Student: The target is a DUF4440 domain-containing protein from Bacillaceae: MRLIEEILKEYYQSWNDGFKTKDDSKIRSFMSSSFTGYWAFSDIEKPEVYDYHYDIINVLNQYDGNTIKEFNVISKIERKEGKNFLIIGTETSKITGAIHSAKCMYVWRLENDKWKLVREYIEMEN

The starting nanobody, numbered sequentially like the target, is: EVQLVESGGGLVKPGGSLRLSCAASGFTFSSYPMAWFRQAPGKEREFVSAIAPSGTPYYADSVKGRFTISRDNAKNSLYLQMNSLRAEDTAVYYCAASLGLFGLRISESLFRYWGQGTLVTVSS

The predicted pose of the binder on its target:
Amino acid sequence: MRLIEEILKEYYQSWNDGFKTKDDSKIRSFMSSSFTGYWAFSDIEKPEVYDYHYDIINVLNQYDGNTIKEFNVISKIERKEGKNFLIIGTETSKITGAIHSAKCMYVWRLENDKWKLVREYIEMEN
Amino acid sequence: EVQLVESGGGLVKPGGSLRLSCAASGFTFSSYPMAWFRQAPGKEREFVSAIAPSGTPYYADSVKGRFTISRDNAKNSLYLQMNSLRAEDTAVYYCAASLGLFGLRISESLFRYWGQGTLVTVSS
């Protein structure tokens, strides 16, 4: 069984590659068909909600190929005898020379011997 | 302090053109999505056009082919070229800046900073 930290690193590399290639196939390979996502900032009343079918290529097209994302784990909570993780951390994004940060919560679970992202909450700190 | 200041509104006849400008300060303009919204009297504010940090543009169906959004990151400025104006384009036009670096659809709730608006009146 692969370490969740290795999966997180590969997931973020798939985004960083995607900003250059505009190809979402690696990113989608990490996503559960049950995926649900939430995007917010701290004073928004209602987060944006999306699912597995969201248009990742449209997201990739919003940023140039020099965009880089990194993720720092703050807390990792093991559940279901190591088959599910609730992860809280900080995502930093470098976009056209500026640094942005978000607090993120991820749920990863083992599905058919593969780690899948099931749920994310992303809250911009700006 | 983030500031967005619109200009270029005015009175124009149907079929005419106007160019709106938005001067931005107080944040790293080039790294954020920017948008134009408009509000006609008695109506809810509605999306007009947006432009991503990459320069990729987006348009509401009602303005596609007539309006062109652009940005000049060196001048911290956002523009809206409005051609073939119609009476239904009459509204206050607002410049907006998003903090949603991975926004999935363009909605008013994704835009944190707003200008005071510039009035466009299209009248025969």

Tutor: All structures and changes in binding here are computed predictions, and none is confirmed by measurement.

Student: Binder Thr56, in CDR2, hydrogen-bonds to the backbone of target Asn61. What's the binding verdict on Thr56→Arg?

Tutor: Favorable: stronger predicted binding, so this becomes the running best. Arg56 rests against target Asn61 without that hydrogen bond, and binder Leu99 gains contact with target Trp39. The added packing may outweigh the lost bond.

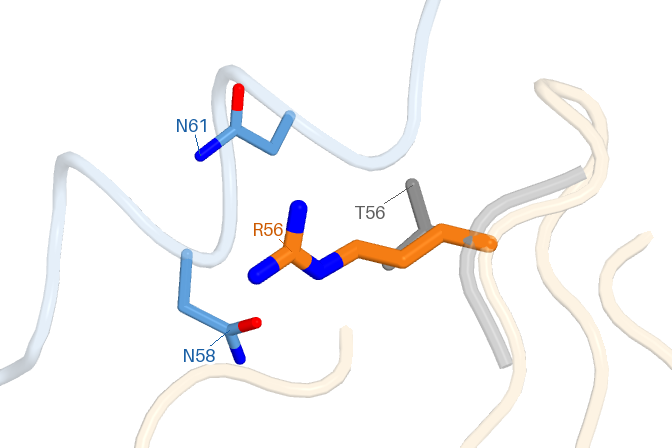
Thr56→Arg beside target Asn58 and Asn61, with the old side chain gray, the new one orange and target residues blue. Dashes in these pictures mark polar contacts in a single prediction; the discussion ignores those that don't recur across predictions.

Student: Binder Tyr58, in CDR2, touches and hydrogen-bonds to target Asn58, while Phe111 in CDR3 grazes target Phe41. After Tyr58→Phe + Phe111→Asp, how well does this binder bind?

Tutor: Far less well than before, by prediction, and the model cannot place it reliably on the target. Removing the tyrosine hydroxyl or replacing an aromatic ring with a charge could each be costly, but their effects cannot be separated.

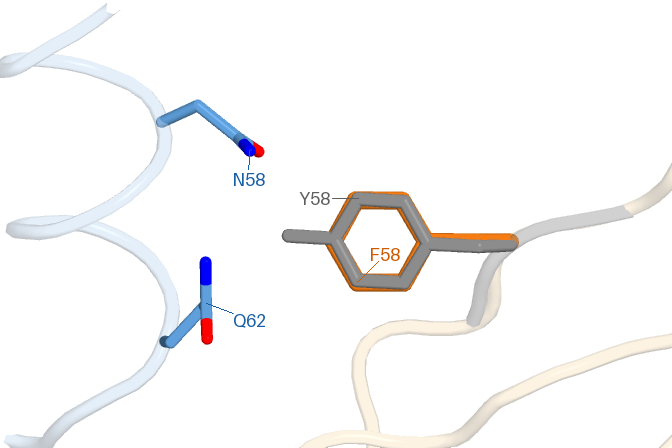
Tyr58→Phe laid onto the earlier design's pose, near target Asn58 and Gln62.

Student: Binder Arg56 lies against target Asn61. Following Arg56→Tyr, how does the binder compare with the running best?

Tutor: It is predicted to bind far worse, so Arg56 stays. Tyrosine still touches target Asn61. Binder Leu99 loses target Trp39, although binder Leu101 gains a backbone hydrogen bond to target Tyr63 and binder Phe102 meets target Val59. These mixed changes don't explain so large a drop.

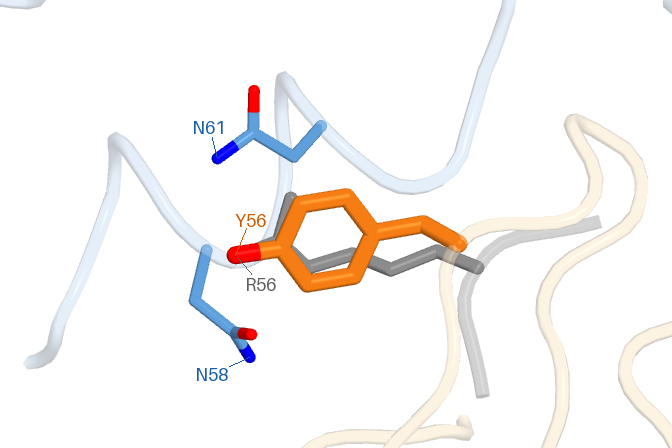
Arg56→Tyr beside target Asn58 and Asn61.

Student: Binder Leu101, in CDR3, contacts target Tyr63. Does Leu101→Phe reduce affinity?

Tutor: No, predicted affinity seems steady. The ring leans on target Gln62 instead, perhaps trading one contact for another of similar worth. The running best keeps leucine.

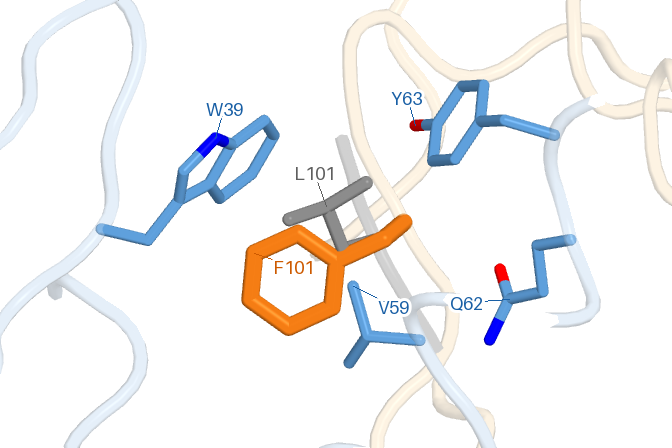
Leu101→Phe among target Trp39, Val59, Gln62 and Tyr63.

Student: Binder Ser31, in CDR1, sits against target Ile95 and His100 and hydrogen-bonds to the histidine. What's the verdict on Ser31→Ala?

Tutor: Unfavorable: weaker predicted binding. Alanine keeps only the contact with target Ile95, and neighboring binder Ser30 loses its hydrogen bond to target Thr96. The hydroxyl probably helps position this stretch of loop, and Ser31 stays.

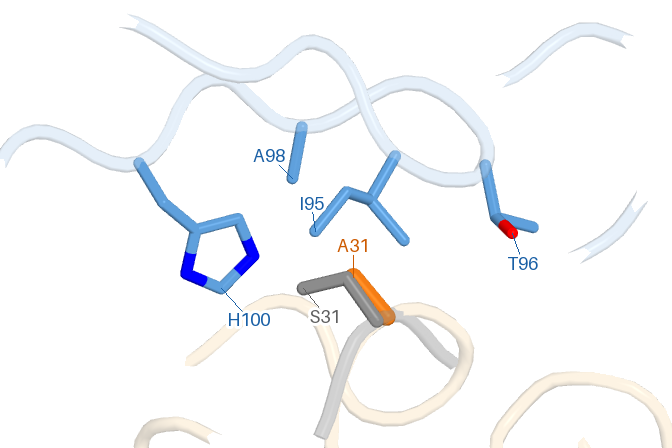
Ser31→Ala near target Ile95, Thr96, Ala98 and His100.

Student: In CDR3, Ser107 hydrogen-bonds to target Glu48, and Tyr113 just brushes target Asn126. After Ser107→Ile + Tyr113→Leu, how well does this design bind?

Tutor: Probably less well than before, the model says, so neither is kept. Ile107 hardly reaches target Glu48, Leu113 has no consistent partner, and binder Leu99 loses target Trp39. Isoleucine's side chain cannot hydrogen-bond to a carboxylate, which may matter, though either mutation could be responsible.

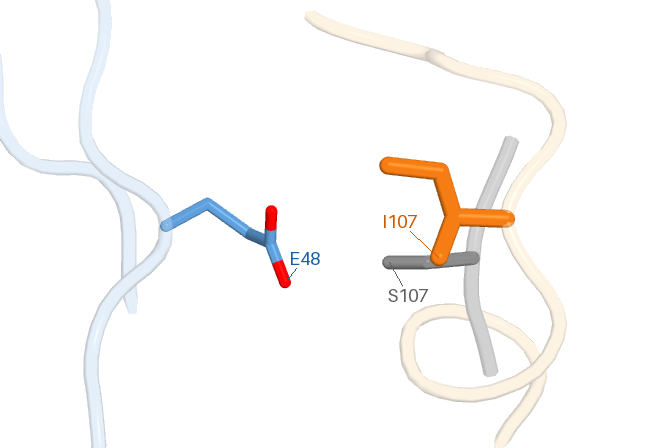
Ser107→Ile beside target Glu48.

Student: Binder Arg105, also in CDR3, forms a salt bridge with target Glu48. Following Arg105→Thr, how does the binder compare with the running best?

Tutor: It is predicted to bind far worse, and no dependable bound arrangement emerges. Threonine is short and neutral, so the likely cause is the missing charge pair. Arg105 stays.

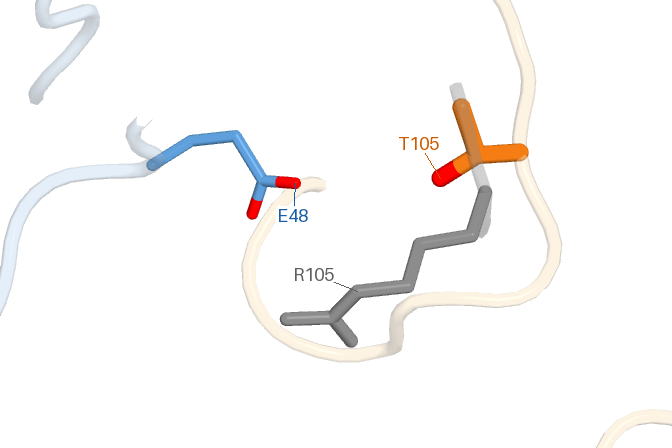
Arg105→Thr beside target Glu48.

Student: Binder Tyr32, in CDR1, rests on target His100, and binder Phe111 lightly touches target Phe41. Does Tyr32→Phe + Phe111→Val reduce affinity?

Tutor: Yes, predicted affinity seems to fall sharply, and both are dropped. The new residues make much the same contacts, which leaves the loss unexplained. Both designs that replace Phe111 fare badly, so its ring might support the binder's own loop, but neither changes it alone.

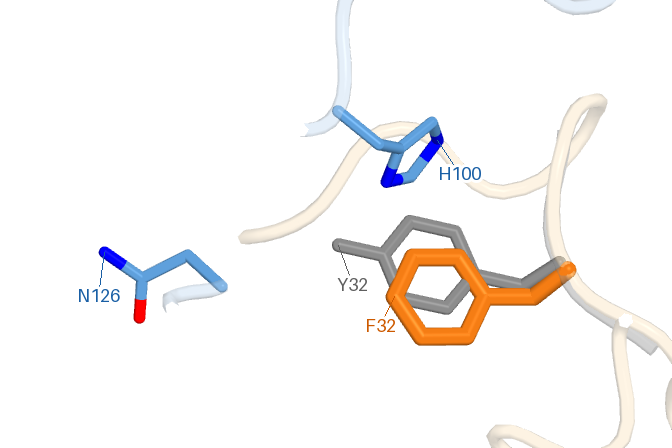
Tyr32→Phe near target His100 and Asn126.

Student: Thr28 in CDR1 contacts target Ala98, and Leu104 in CDR3 contacts target Tyr50. What's the verdict on Thr28→Pro + Leu104→Gln?

Tutor: Favorable: stronger predicted binding, and both join Arg56 in the running best. Pro28 still meets target Ala98, while Gln104 shifts to target Tyr54 and Asp55. Proline may stiffen its loop, and glutamine may suit that partly polar patch, but neither can take the credit alone.

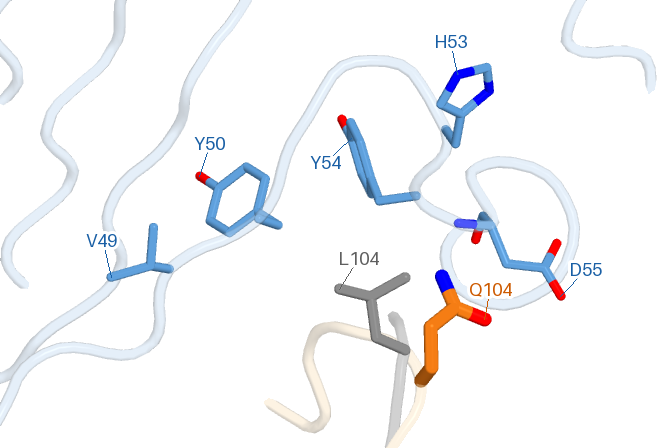
Leu104→Gln among target Val49, Tyr50, His53, Tyr54 and Asp55.

Student: Binder Gly103, in CDR3, hydrogen-bonds through its backbone to target Asn58. After Gly103→Arg, how well does this binder bind?

Tutor: Probably better than before, according to the prediction, so Arg103 is carried forward. It lies against target Trp39, Glu48, Tyr50, Tyr54 and Val59, making a salt bridge and a backbone hydrogen bond to that glutamate. Binder Gln104 leaves target Tyr54 and hydrogen-bonds to target Glu48 and the Val49 backbone, while binder Leu101 gains target Tyr63. A long, positive side chain plausibly fills an aromatic, acidic site that glycine cannot.

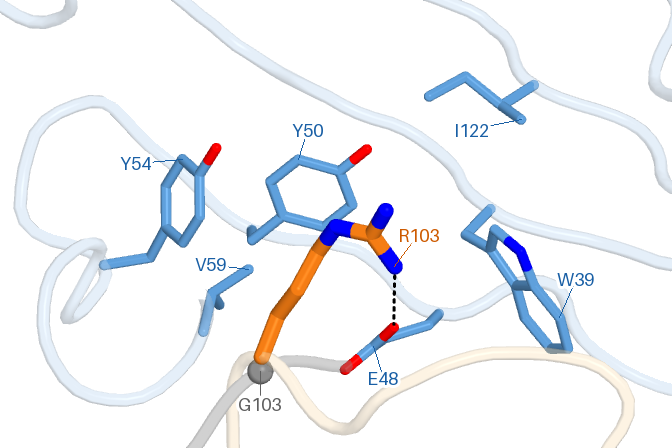
Gly103→Arg among target Trp39, Glu48, Tyr50, Tyr54, Val59 and Ile122.

Student: Binder Arg103 has those contacts, and binder Leu101 touches target Val59, Gln62 and Tyr63. Following Leu101→Ile + Arg103→Lys, how does the design compare with the running best?

Tutor: It is predicted to bind comparably, and the running best stands. Ile101 keeps leucine's partners. Lys103 keeps most of arginine's but lacks the salt bridge and the contact with target Trp39, and binder Pro53 loses target Tyr63. Filling the site may therefore matter more than that particular bridge, although the paired mutation clouds the comparison.

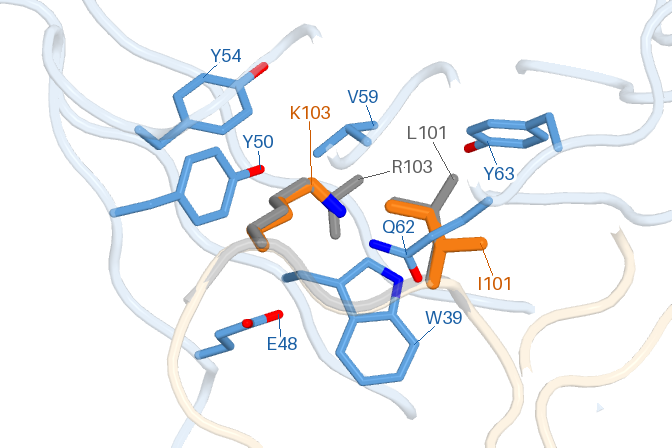
Leu101→Ile + Arg103→Lys among target Trp39, Glu48, Tyr50, Tyr54, Val59, Gln62 and Tyr63.

Student: Binder Arg112, in CDR3, lies against target Phe41 and Asp43, forming a salt bridge with the aspartate. Does Arg112→Leu reduce affinity?

Tutor: Yes, predicted affinity seems to decrease. Leucine touches target Phe41 and Asn126 but loses Asp43. Binder Arg103 swaps its salt bridge for a hydrogen bond to target Tyr50, and binder Gln104 loses its bond to target Val49 while settling against Glu48. Nonpolar contact apparently cannot replace the charge pairing, so Arg112 stays.

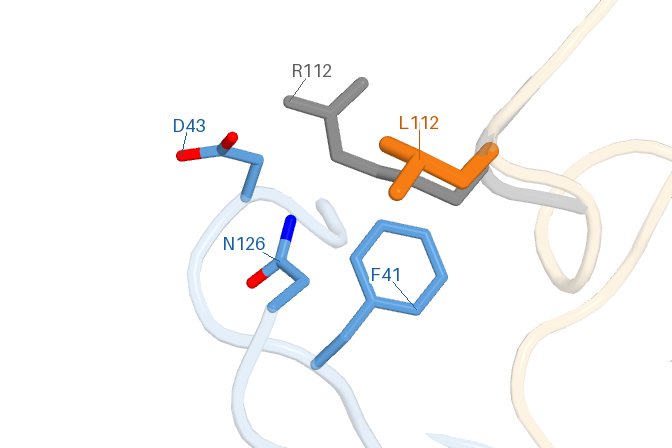
Arg112→Leu near target Phe41, Asp43 and Asn126.

Student: Ser98 in CDR3 skims target Trp39, and binder Arg112 again contacts target Phe41 and Asp43. What's the verdict on Ser98→Val + Arg112→His?

Tutor: Unfavorable: much weaker predicted binding, so neither is kept. Val98 makes no lasting target contact, and His112 retains only target Phe41. Binder Tyr58 loses target Gln62 and binder Leu99 loses target Asn126, though binder Arg103 gains a hydrogen bond to target Tyr50. Histidine, shorter and mostly neutral, is probably a poor partner for the aspartate, and valine may add a cost of its own.

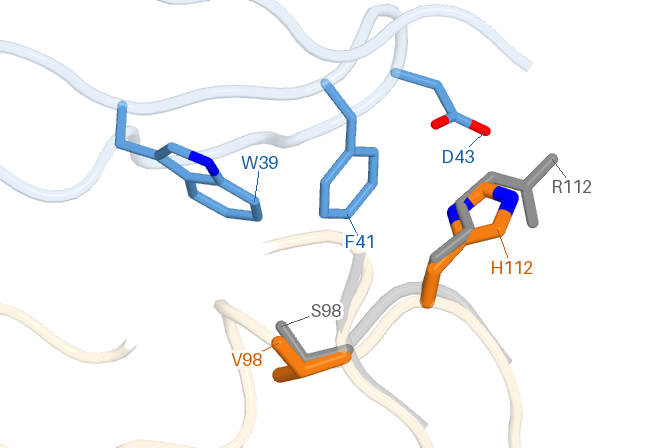
Ser98→Val + Arg112→His near target Trp39, Phe41 and Asp43.

Student: Binder Arg112 still bridges to target Asp43 beside Phe41. After Arg112→Asn, how well does this binder bind?

Tutor: The prediction is less well than before, leaving the running best unchanged. Asn112 touches target Phe41 only, and binder Arg103 again gains the bond to target Tyr50. Leucine, histidine and asparagine all lose the aspartate, suggesting that this position needs reach and positive charge.

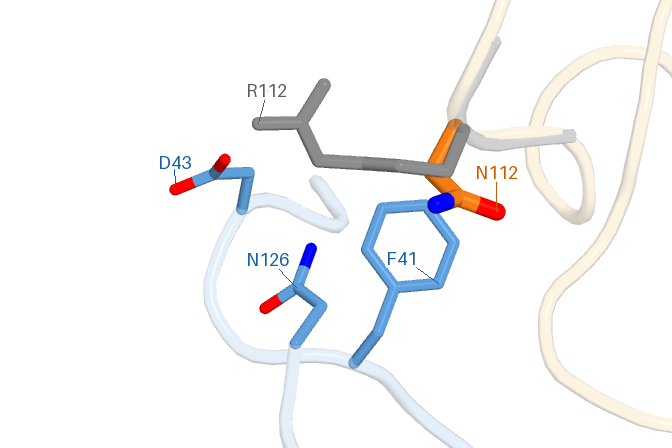
Arg112→Asn near target Phe41, Asp43 and Asn126.

Student: In CDR2, Ser54 hydrogen-bonds to the backbone of target Asn61 and Gln62 and rests against target Gln62 and Tyr63. Binder Arg56 touches target Asn61 and now hydrogen-bonds to target Asn58. Following Ser54→Ala + Arg56→Ile, how does the design compare with the running best?

Tutor: It is predicted to bind comparably, and neither mutation is adopted. The side-chain hydrogen bonds disappear, as does binder Gln104's backbone bond to target Glu48. Both positions keep their packing, and Ala54 keeps a backbone-to-backbone bond with target Gln62, which may be enough here.

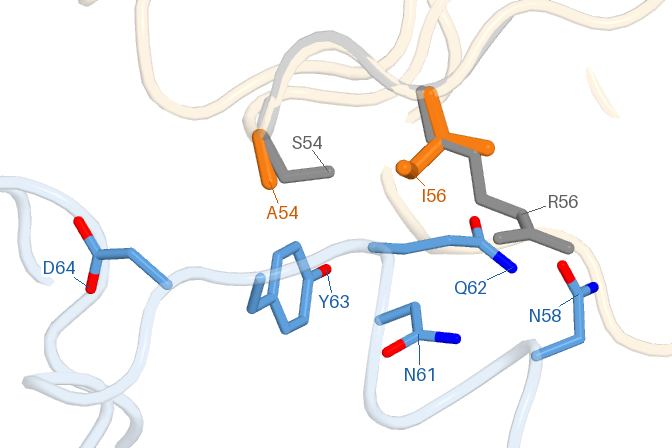
Ser54→Ala + Arg56→Ile among target Asn58, Asn61, Gln62, Tyr63 and Asp64.

Student: Which design is best overall?

Tutor: The one carrying Thr28→Pro + Thr56→Arg + Gly103→Arg + Leu104→Gln. It is predicted to bind far better than the start, with a confidently modelled interface. Its sequence is: EVQLVESGGGLVKPGGSLRLSCAASGFPFSSYPMAWFRQAPGKEREFVSAIAPSGRPYYADSVKGRFTISRDNAKNSLYLQMNSLRAEDTAVYYCAASLGLFRQRISESLFRYWGQGTLVTVSS

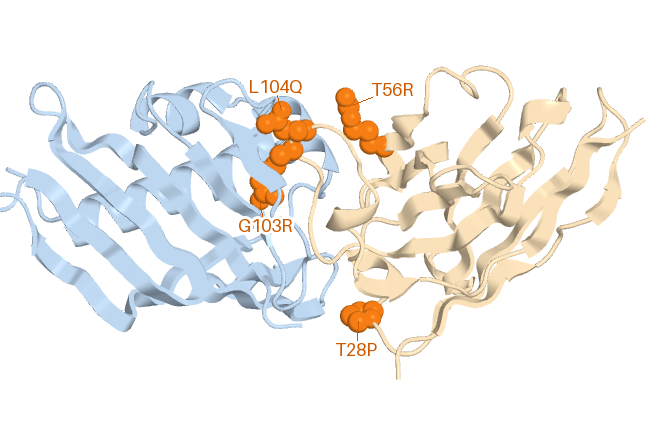
The whole final complex, with the target pale blue, the binder pale orange and side chains that differ from the start as orange spheres.

Student: So what does this target want from a binder?

Tutor: In CDR3, the predictions favor long, positive side chains where the target has acids beside aromatic rings: Arg103 at target Glu48, Trp39, Tyr50 and Tyr54, and Arg112 at target Asp43 and Phe41. Binder Leu99, Leu101 and Leu110 supply nonpolar packing. Position 101 tolerates phenylalanine, or isoleucine together with Lys103.

In CDR1, they favor Ser31's hydroxyl facing target His100, and Pro28 as a pair with Gln104 in CDR3. In CDR2, they favor close packing along target Asn58, Asn61, Gln62 and Tyr63, with arginine at binder position 56, though isoleucine is tolerated alongside Ala54.

They argue against binder Tyr56, Ala31 and short or neutral replacements for Arg112. Arg105 is also worth keeping, although its salt bridge is absent from the final model. Changes to binder Tyr32, Tyr58, Ser98, Ser107, Phe111 and Tyr113 call for caution, but that evidence comes only from paired mutations.